# Designing a minibinder for the strand edge and helix of an archaeal protein

An exposed β-strand offers backbone hydrogen bonds to any partner that can line up beside it, but the partner's side chains must then suit two different surroundings. At this site on a DUF3194 domain-containing protein from a Thermoprotei archaeon, one face of the strand carries charged groups, while the other meets a helix that mixes greasy and charged residues.

Target sequence: MKARNIEEALRRVQEEVIAYITKLVPPEELLDVNVSLQFDQGVLDVDVEVRLHEASFRNPMPIARRAVEYAIKLFESLWGGGIEGSRALNSREESP

Starting minibinder, 90 residues: GPEKYFLTFRLRLILPLNLKDPNNEDPYEKFQVIFRKRDGGPDEEEVLTVAIPRSDAELSSAEIIEKILSLVEPYIEANGWYDVRIEKVN

The predicted pose of the binder on its target:
């Protein structure tokens, strides 16, 4: 589960967040999903956009909120708890 | 009556992983919440500053973000904001 480098961690979070959103929203209601993550000089930039089909009665705001919260938790899991991402590769205290 | 004008929502966070700045001597950690409407131009932004007491900043980053979003969600819904960005200031 742990990422070997920052680029792998960001890619895995993006993929998992997209998958998460597509499980939350029926495919006939989900028009588009955009997920972008960047991590540079200790700053995490998480950008989630949810577009619903005009026939949907869902509110996209809670969906985007849940997706962003999931992204933060997942990134911290893969990159070592969010203080210094470079230490994620060998944490023994994070065992299942 | 409510309509389905909330078809799209964008949420963006630009945050350090440690939201408590060890060099910050202010009793608050401060965040800007920036709002845009779909039909507004690039110059139609609204900005709120949210201050979290440093004692509350014992919370995890996710908990702090949840607290900020809970404070602003009713405002987002009432005004039809479709693009919300949160940044740490100082």
């Amino acid at each position: 589960m742990k990422a070997r480098n920052i680029e792998e961690a960001l890619r895995r979070v993006q993929e998992e967040v997209i998958a998460y959103i597509t499980k939350l929203v029926p495919p006939e209601e989900l028009l588009d999903v955009n997920v972008s993550l960047q991590f540079d000089q200790g700053v995490l930039d998480v950008d989630v956009e949810v577009r619903l089909h005009e026939a949907s009665f869902r509110n996209p705001m809670p969906i985007a909120r849940r997706a962003v919260e999931y992204a933060i938790k997942l990134f911290e899991s893969l990159w070592g708890g969010g203080i210094e991402g470079s230490r994620a590769l060998n944490s023994r205290e994070e065992s299942p | 009556g409510p309509e389905k004008y909330f078809l799209t929502f964008r949420l963006r966070l630009i945050l350090p992983l440690n939201l408590k700045d060890p060099n910050n001597e202010d009793p608050y950690e401060k965040f800007q919440v920036i709002f845009r409407k779909r039909d507004g131009g690039p110059d139609e932004e609204e900005v709120l500053t949210v201050a979290i007491p440093r004692s509350d900043a014992e919370l995890s980053s996710a908990e702090i973000i949840e607290k900020i979003l809970s404070l602003v969600e009713p405002y987002i819904e009432a005004n039809g904001w479709y693009d919300v960005r949160i940044e740490k200031v100082n």

The binder's first strand pairs with target residues L44 to L52, and its second helix lies against the target's helix. Each round mutates the working design, the best so far, and is judged against it. Residues belong to the binder unless marked as the target's. All structures and binding effects here are computed, not measured, and may be mistaken.

## E73→W/E77→F

What happens when two helix glutamates become aromatic? Both touch target M61, and E73 also forms a salt bridge with target R65.

The modelled interface deteriorates sharply, and the pair is dropped. W73 rests against target R65 and hydrogen-bonds to target E69, while F77 touches target M61 and R65. Losing the salt bridge is a plausible cause, though either bulky ring could contribute.

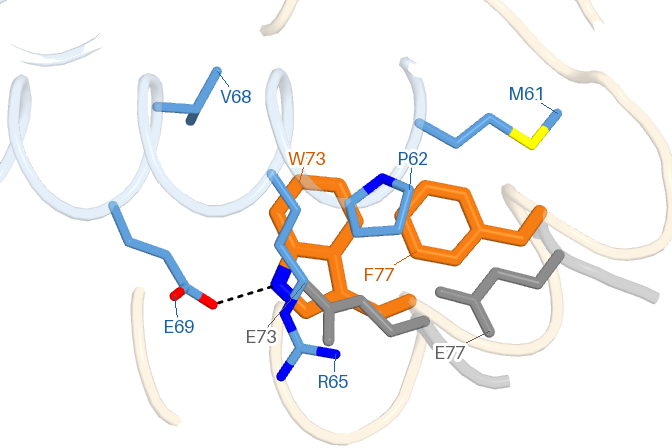
E73→W/E77→F near target M61, R65 and E69, with the old binder overlaid on the new pose, old side chains in gray, new ones in orange and target residues in blue. Throughout, dashed lines are the polar contacts of just the one model drawn; the text counts only contacts that most of the models share.

## K4→I/I65→T

Do two glancing contacts matter? K4 grazes target H53 and E54, and I65 grazes target I72.

Predicted binding is about the same, and neither mutation is kept. I4 finds no steady partner and T65 still brushes target I72, suggesting that little rests on either side chain.

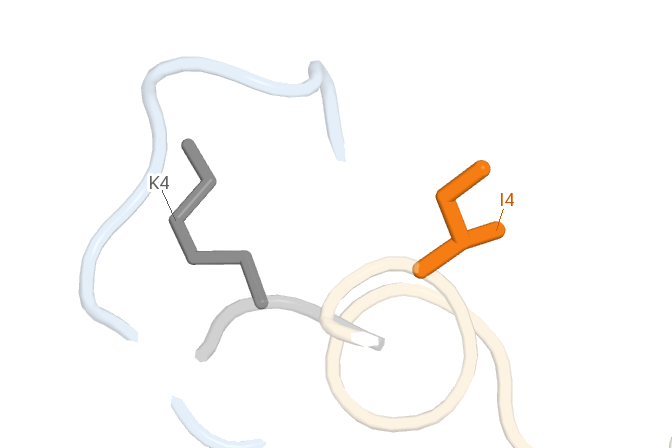
K4→I, with the old binder overlaid on the new pose and no target residue close enough to draw.

## S70→D

How does aspartate compare with S70, which hydrogen-bonds to target R65?

The modelled interface holds level, so serine stays. D70 forms a salt bridge with that arginine, but may gain little by it, since E73 already supplies a countercharge.

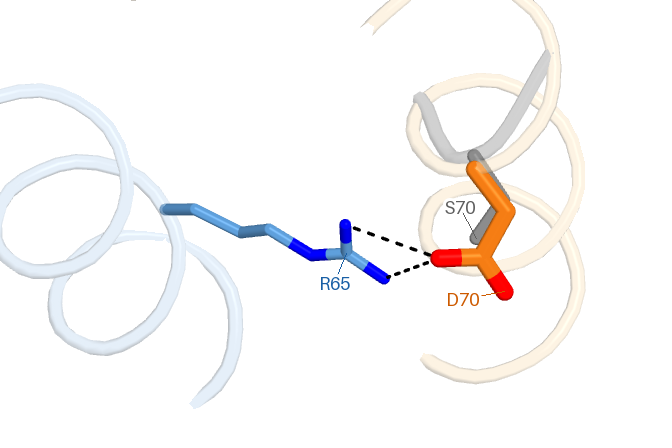
S70→D beside target R65.

## L17→G/S70→W

What follows from removing one side chain and enlarging another? Loop residue L17 lies against target F39 and F75, with a backbone hydrogen bond to target G42, while S70 bonds to target R65.

The pair is predicted to weaken binding severely and is discarded. No reliable pose emerges. Glycine gives up a hydrophobic contact and loosens the loop, and tryptophan may crowd the helix, so either could be responsible.

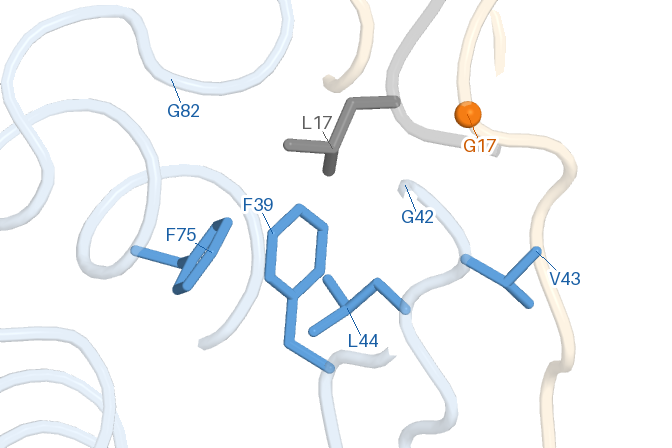
L17→G near target F39, G42, L44 and F75.

## F9→M

What does a flexible chain do in place of a ring? F9 sits against target P60, M61 and A64, and its backbone pairs with target V50.

Predicted binding hardly changes, and F9 stays for now. M9 keeps the same partners, so this spot apparently needs no aromatic ring. Nearby, E77 trades target M61 for a hydrogen bond to target N59, and E66 comes against target E69.

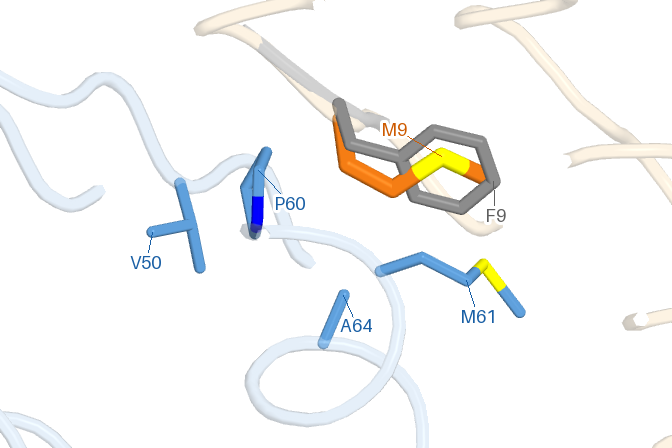
F9→M among target V50, P60, M61 and A64.

## F9→M/L11→I

And if that methionine comes with a mutation two residues along? Beside F9's contacts with target P60, M61 and A64, L11 touches target A64, R65 and V68 and pairs with target V48.

Together they are predicted to strengthen binding, and both enter the working design. I11 keeps leucine's contacts and adds target M61. The pose shifts, A62 reaches target I72, and the new contacts that E66 and E77 made with M9 alone reappear.

Since methionine alone made no difference, I11 seems to matter, by itself or in partnership with M9. Its β-branched shape favors strands and may seat the binder better against the target's helix.

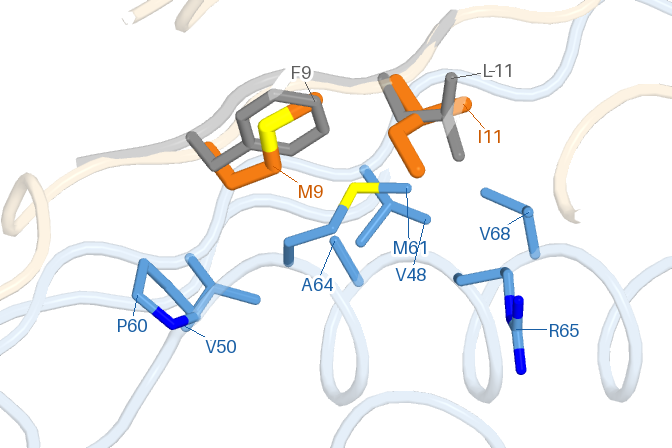
F9→M/L11→I with target V48, V50, P60, M61, A64, R65 and V68.

## L13→I

What does the same swap do farther along the strand? L13 pairs with target V46 and touches target V68 and I72.

The modelled interface is essentially unchanged, and leucine remains. I13 has the same partners, and added contacts elsewhere, including L17 with target L44, bring no evident benefit. Either isomer seems to fit.

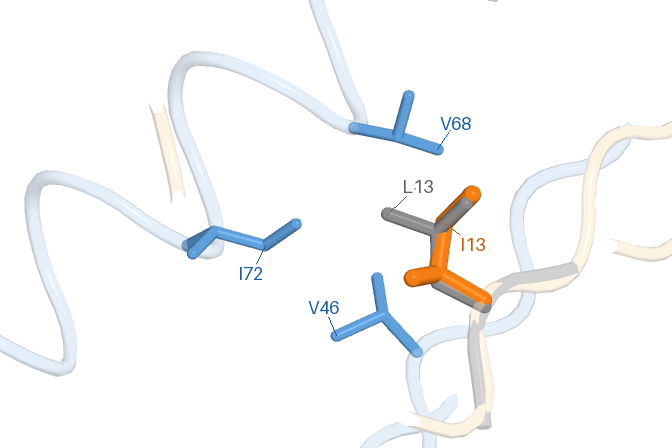
L13→I beside target V46, V68 and I72.

## L13→F/L17→Q

How does a ring at 13 fare alongside an amide at 17? L13 meets target V68 and I72, and L17 now nestles among target F39, F75 and I83.

This combination is predicted to weaken binding greatly and is not adopted. The model cannot place the binder with confidence. Phenylalanine may be too large, or glutamine too polar for its greasy neighbors.

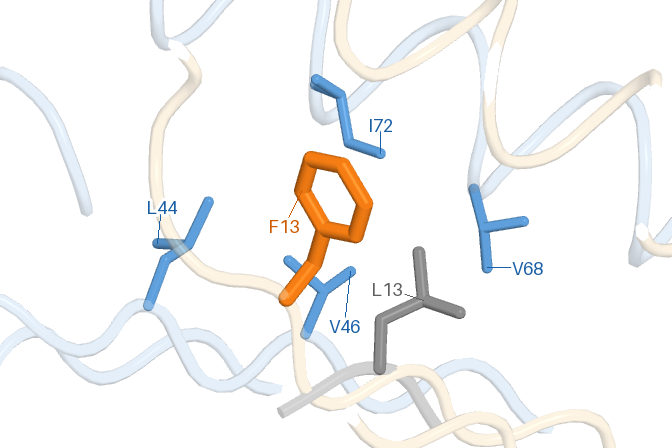
L13→F near target L44, V46, V68 and I72, with the variant overlaid on the earlier design's pose.

## L17→M/L69→Q

What if position 17 stays hydrophobic while a helix leucine turns polar? L17 contacts target F39, F75 and I83, and L69 leans on target R65.

The modelled interface deteriorates drastically, leaving no trustworthy pose, and both leucines stay. Methionine may fill the patch less well, or glutamine may disturb packing around the binder's helix. The pair cannot separate these possibilities.

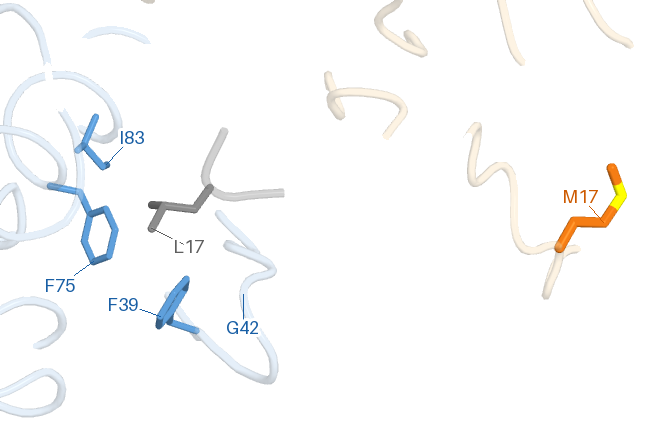
L17→M near target F39, G42, F75 and I83, with the variant overlaid on the earlier design's pose.

## R10→H

What does histidine do on the strand's charged face? R10 forms a salt bridge with target D47 and lies along target E49.

This single mutation is predicted to weaken binding sharply, so arginine is retained. H10 touches target D47 and hydrogen-bonds to target D45, but the salt bridge is gone. The pose shifts: Y5 replaces L7 in pairing with target L52, and T8 leaves target R51. Arginine's reach and positive charge probably help align the strand, which shorter, mostly neutral histidine does less well.

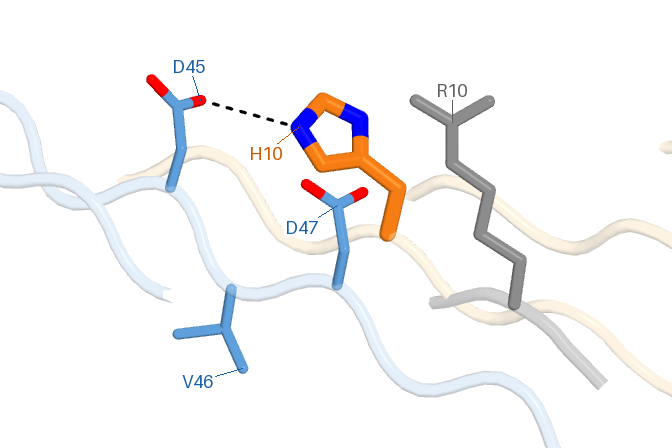
R10→H by target D45, V46 and D47, with the old binder overlaid on the new pose.

## L13→F/L69→F

How do two phenylalanines compare with two leucines? L13 touches target V68 and I72, and L69 touches target R65.

The modelled interface deteriorates, and the working design stands. F13 keeps target I72 but loses target V68, while F69 stays on target R65. The pose moves and A62 parts from target I72 and K73, hinting that the added bulk displaces the binder's helix.

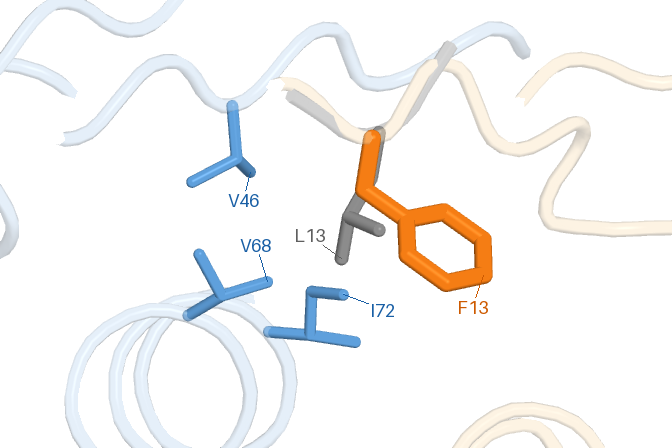
L13→F with target V46, V68 and I72.

## L7→G

How much does L7's side chain contribute? It touches target H53 and E54, while the backbone bonds to target L52.

Predicted binding stays level, and the mutation is not kept. G7 preserves the backbone bond and loses the other contacts, which therefore seem dispensable.

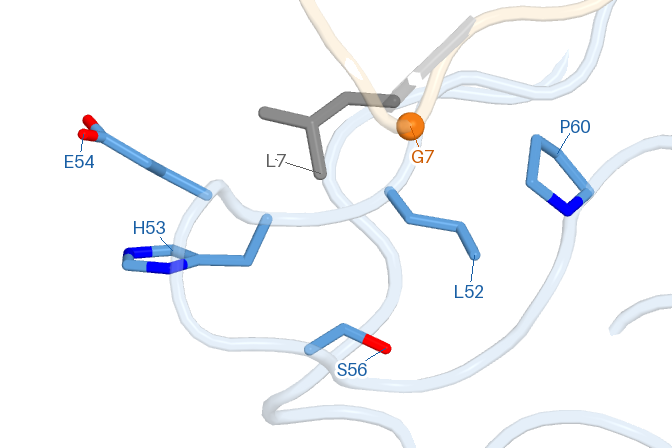
L7→G near target L52, H53, E54, S56 and P60.

## S61→N

What changes when S61, which hydrogen-bonds to target E76, becomes an amide?

The modelled interface is much as before, so S61 remains. N61 keeps the bond and adds some packing against the same glutamate. Either neutral donor appears adequate.

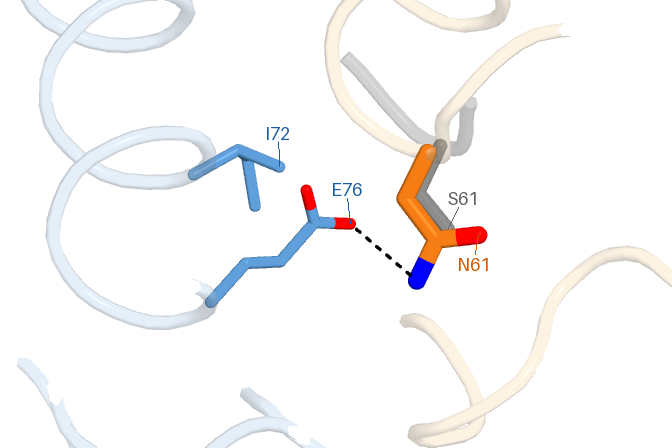
S61→N near target I72 and E76.

## S60→P

Can a residue with no steady target contact make a difference? S60 lies in the loop just before the binder's second helix.

Proline here is predicted to strengthen binding, and it joins the working design. P60 only brushes target E76, so contacts hardly explain the gain. Its ring may stiffen the entry to the helix, steadying S61 and A62 against the target.

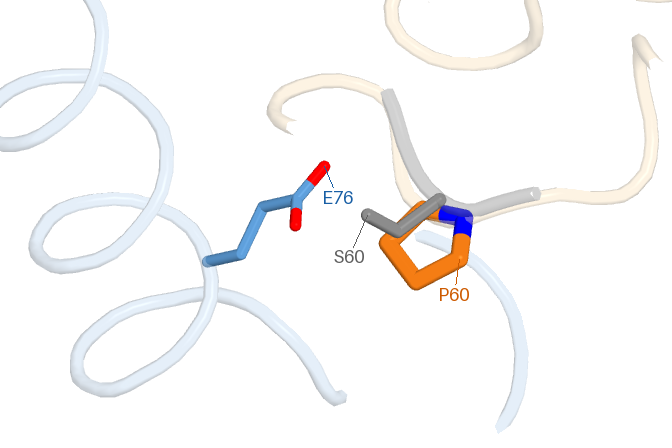
S60→P beside target E76.

## Y5→P

What does proline do in the N-terminal loop, where Y5 touches target N59?

There is no appreciable change in predicted binding, and tyrosine stays. P5 has no lasting target contact, suggesting that the tyrosine's contact adds little.

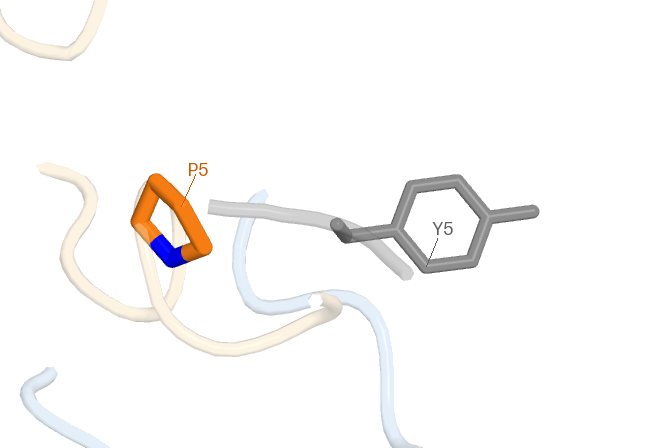
Y5→P, with the old binder overlaid on the new pose and no target residue close enough to draw.

## L15→M/L69→F

What comes of changing a leucine in both strand and helix? L15 pairs through its backbone with target L44, and L69 rests on target R65.

The two are predicted to weaken binding and are set aside. M15 keeps the backbone bond, and F69 adds target M61. I14 meets target D45 and L17 meets target L44, while A62 loses target I72. These contacts offer no clear explanation.

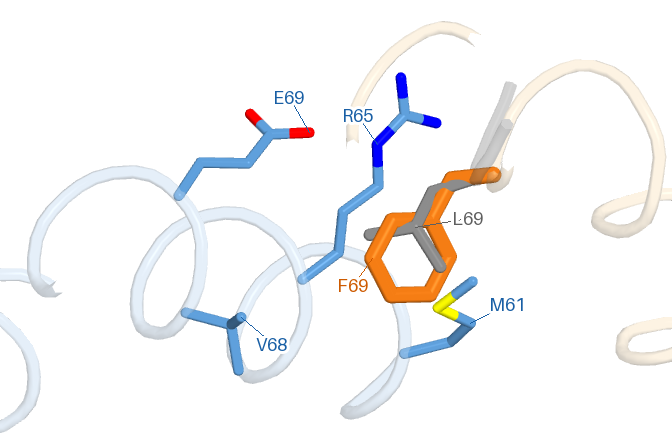
L69→F with target M61, R65, V68 and E69.

## L13→F/L17→Q

How does this pair behave with the binder's P60 in place? L13 still touches target V68 and I72, and L17 still meets target F39, F75 and I83.

The modelled interface deteriorates, though less steeply than before, and the pair is again left out. This time there is a pose to inspect. F13 keeps leucine's partners, whereas Q17 stays at target G42 but loses target F39, F75 and I83. A62 also leaves target I72. The abandoned hydrophobic patch is a likely cost, although F13 may share the blame.

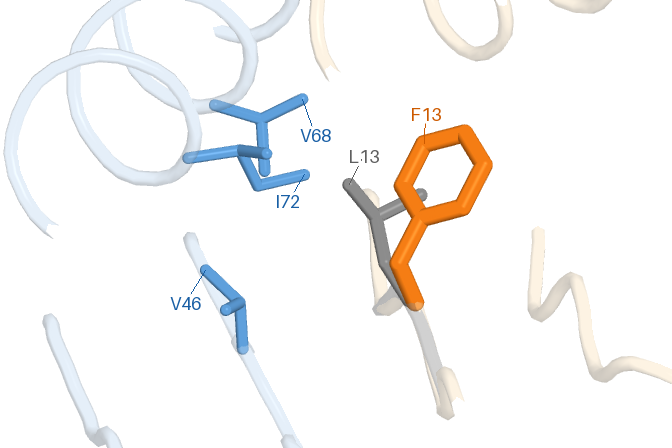
L13→F beside target V46, V68 and I72.

## L69→F

What does this phenylalanine do alone, replacing a leucine that touches target R65?

Predicted binding is roughly unchanged, so L69 stays. F69 spreads across target M61, R65 and V68, while A62 loses target I72 and S70 loses its bond to target R65. Because F69 is tolerated alone, the earlier setbacks point toward M15 and F13, by themselves or combined with it.

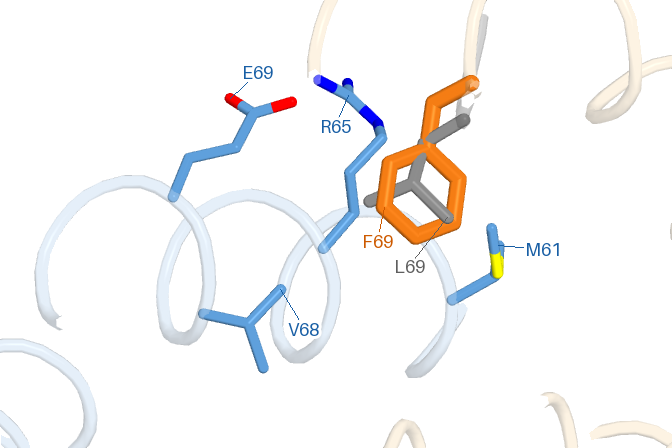
L69→F among target M61, R65, V68 and E69.

## S61→D

How does aspartate compare with the serine that hydrogen-bonds to target E76?

It is predicted to weaken binding greatly, and serine is kept. D61 puts a negative charge beside that glutamate and loses the hydrogen bond. Similarly sized asparagine was tolerated, so repulsion and the missing donor are likelier causes than bulk.

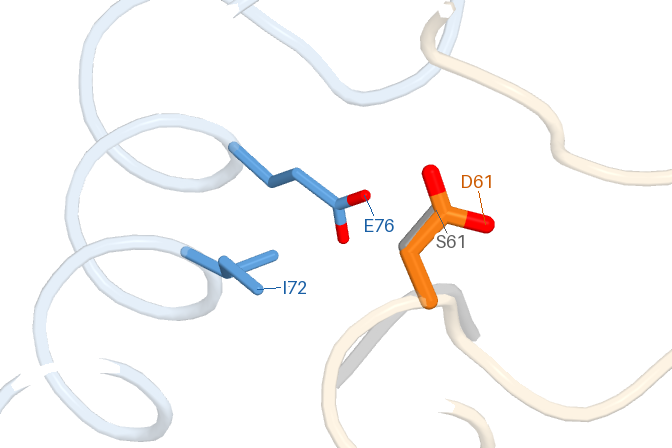
S61→D near target I72 and E76.

## What this target wants from a binder

The best design overall carries F9→M/L11→I/S60→P. Its interface is modelled with confidence, and it is predicted to bind more strongly than the starting design.

Final sequence: GPEKYFLTMRIRLILPLNLKDPNNEDPYEKFQVIFRKRDGGPDEEEVLTVAIPRSDAELPSAEIIEKILSLVEPYIEANGWYDVRIEKVN

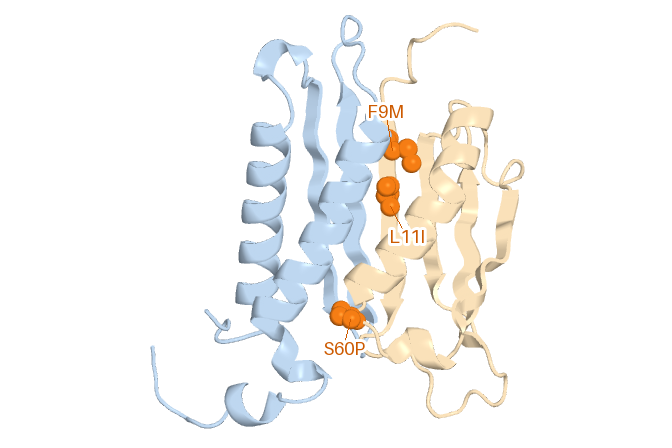
The whole final complex, with the target in pale blue, the binder in pale orange and side chains that differ from the start as orange spheres.

The predictions favor a strand whose backbone, from binder positions 7 to 17, pairs with the target from L52 to G42. On its charged face, R10 should stay opposite target D47. R12 similarly bridges to target D45, though it was never varied. Toward the target's helix, the predictions favor hydrophobic side chains of moderate size: M9 together with I11, and leucine or isoleucine at 13. Leucine is the safest choice at 15, and at 17 against target F39, F75 and I83, although replacements there were only tried in pairs.

Along the binder's second helix, the models favor proline just ahead of it at 60, a neutral hydrogen-bond donor at 61 for target E76, and leucine or phenylalanine at 69. Keeping E73 opposite target R65 also looks prudent. Positions 4, 5, 7 and 65 appear more forgiving.

The clearest things to avoid are histidine at 10 and a negative charge at 61. Paired mutations also counsel against aromatics at both 73 and 77, phenylalanine at 13, and giving up L17. Extra contacts alone, even a new salt bridge, do not reliably strengthen predicted binding.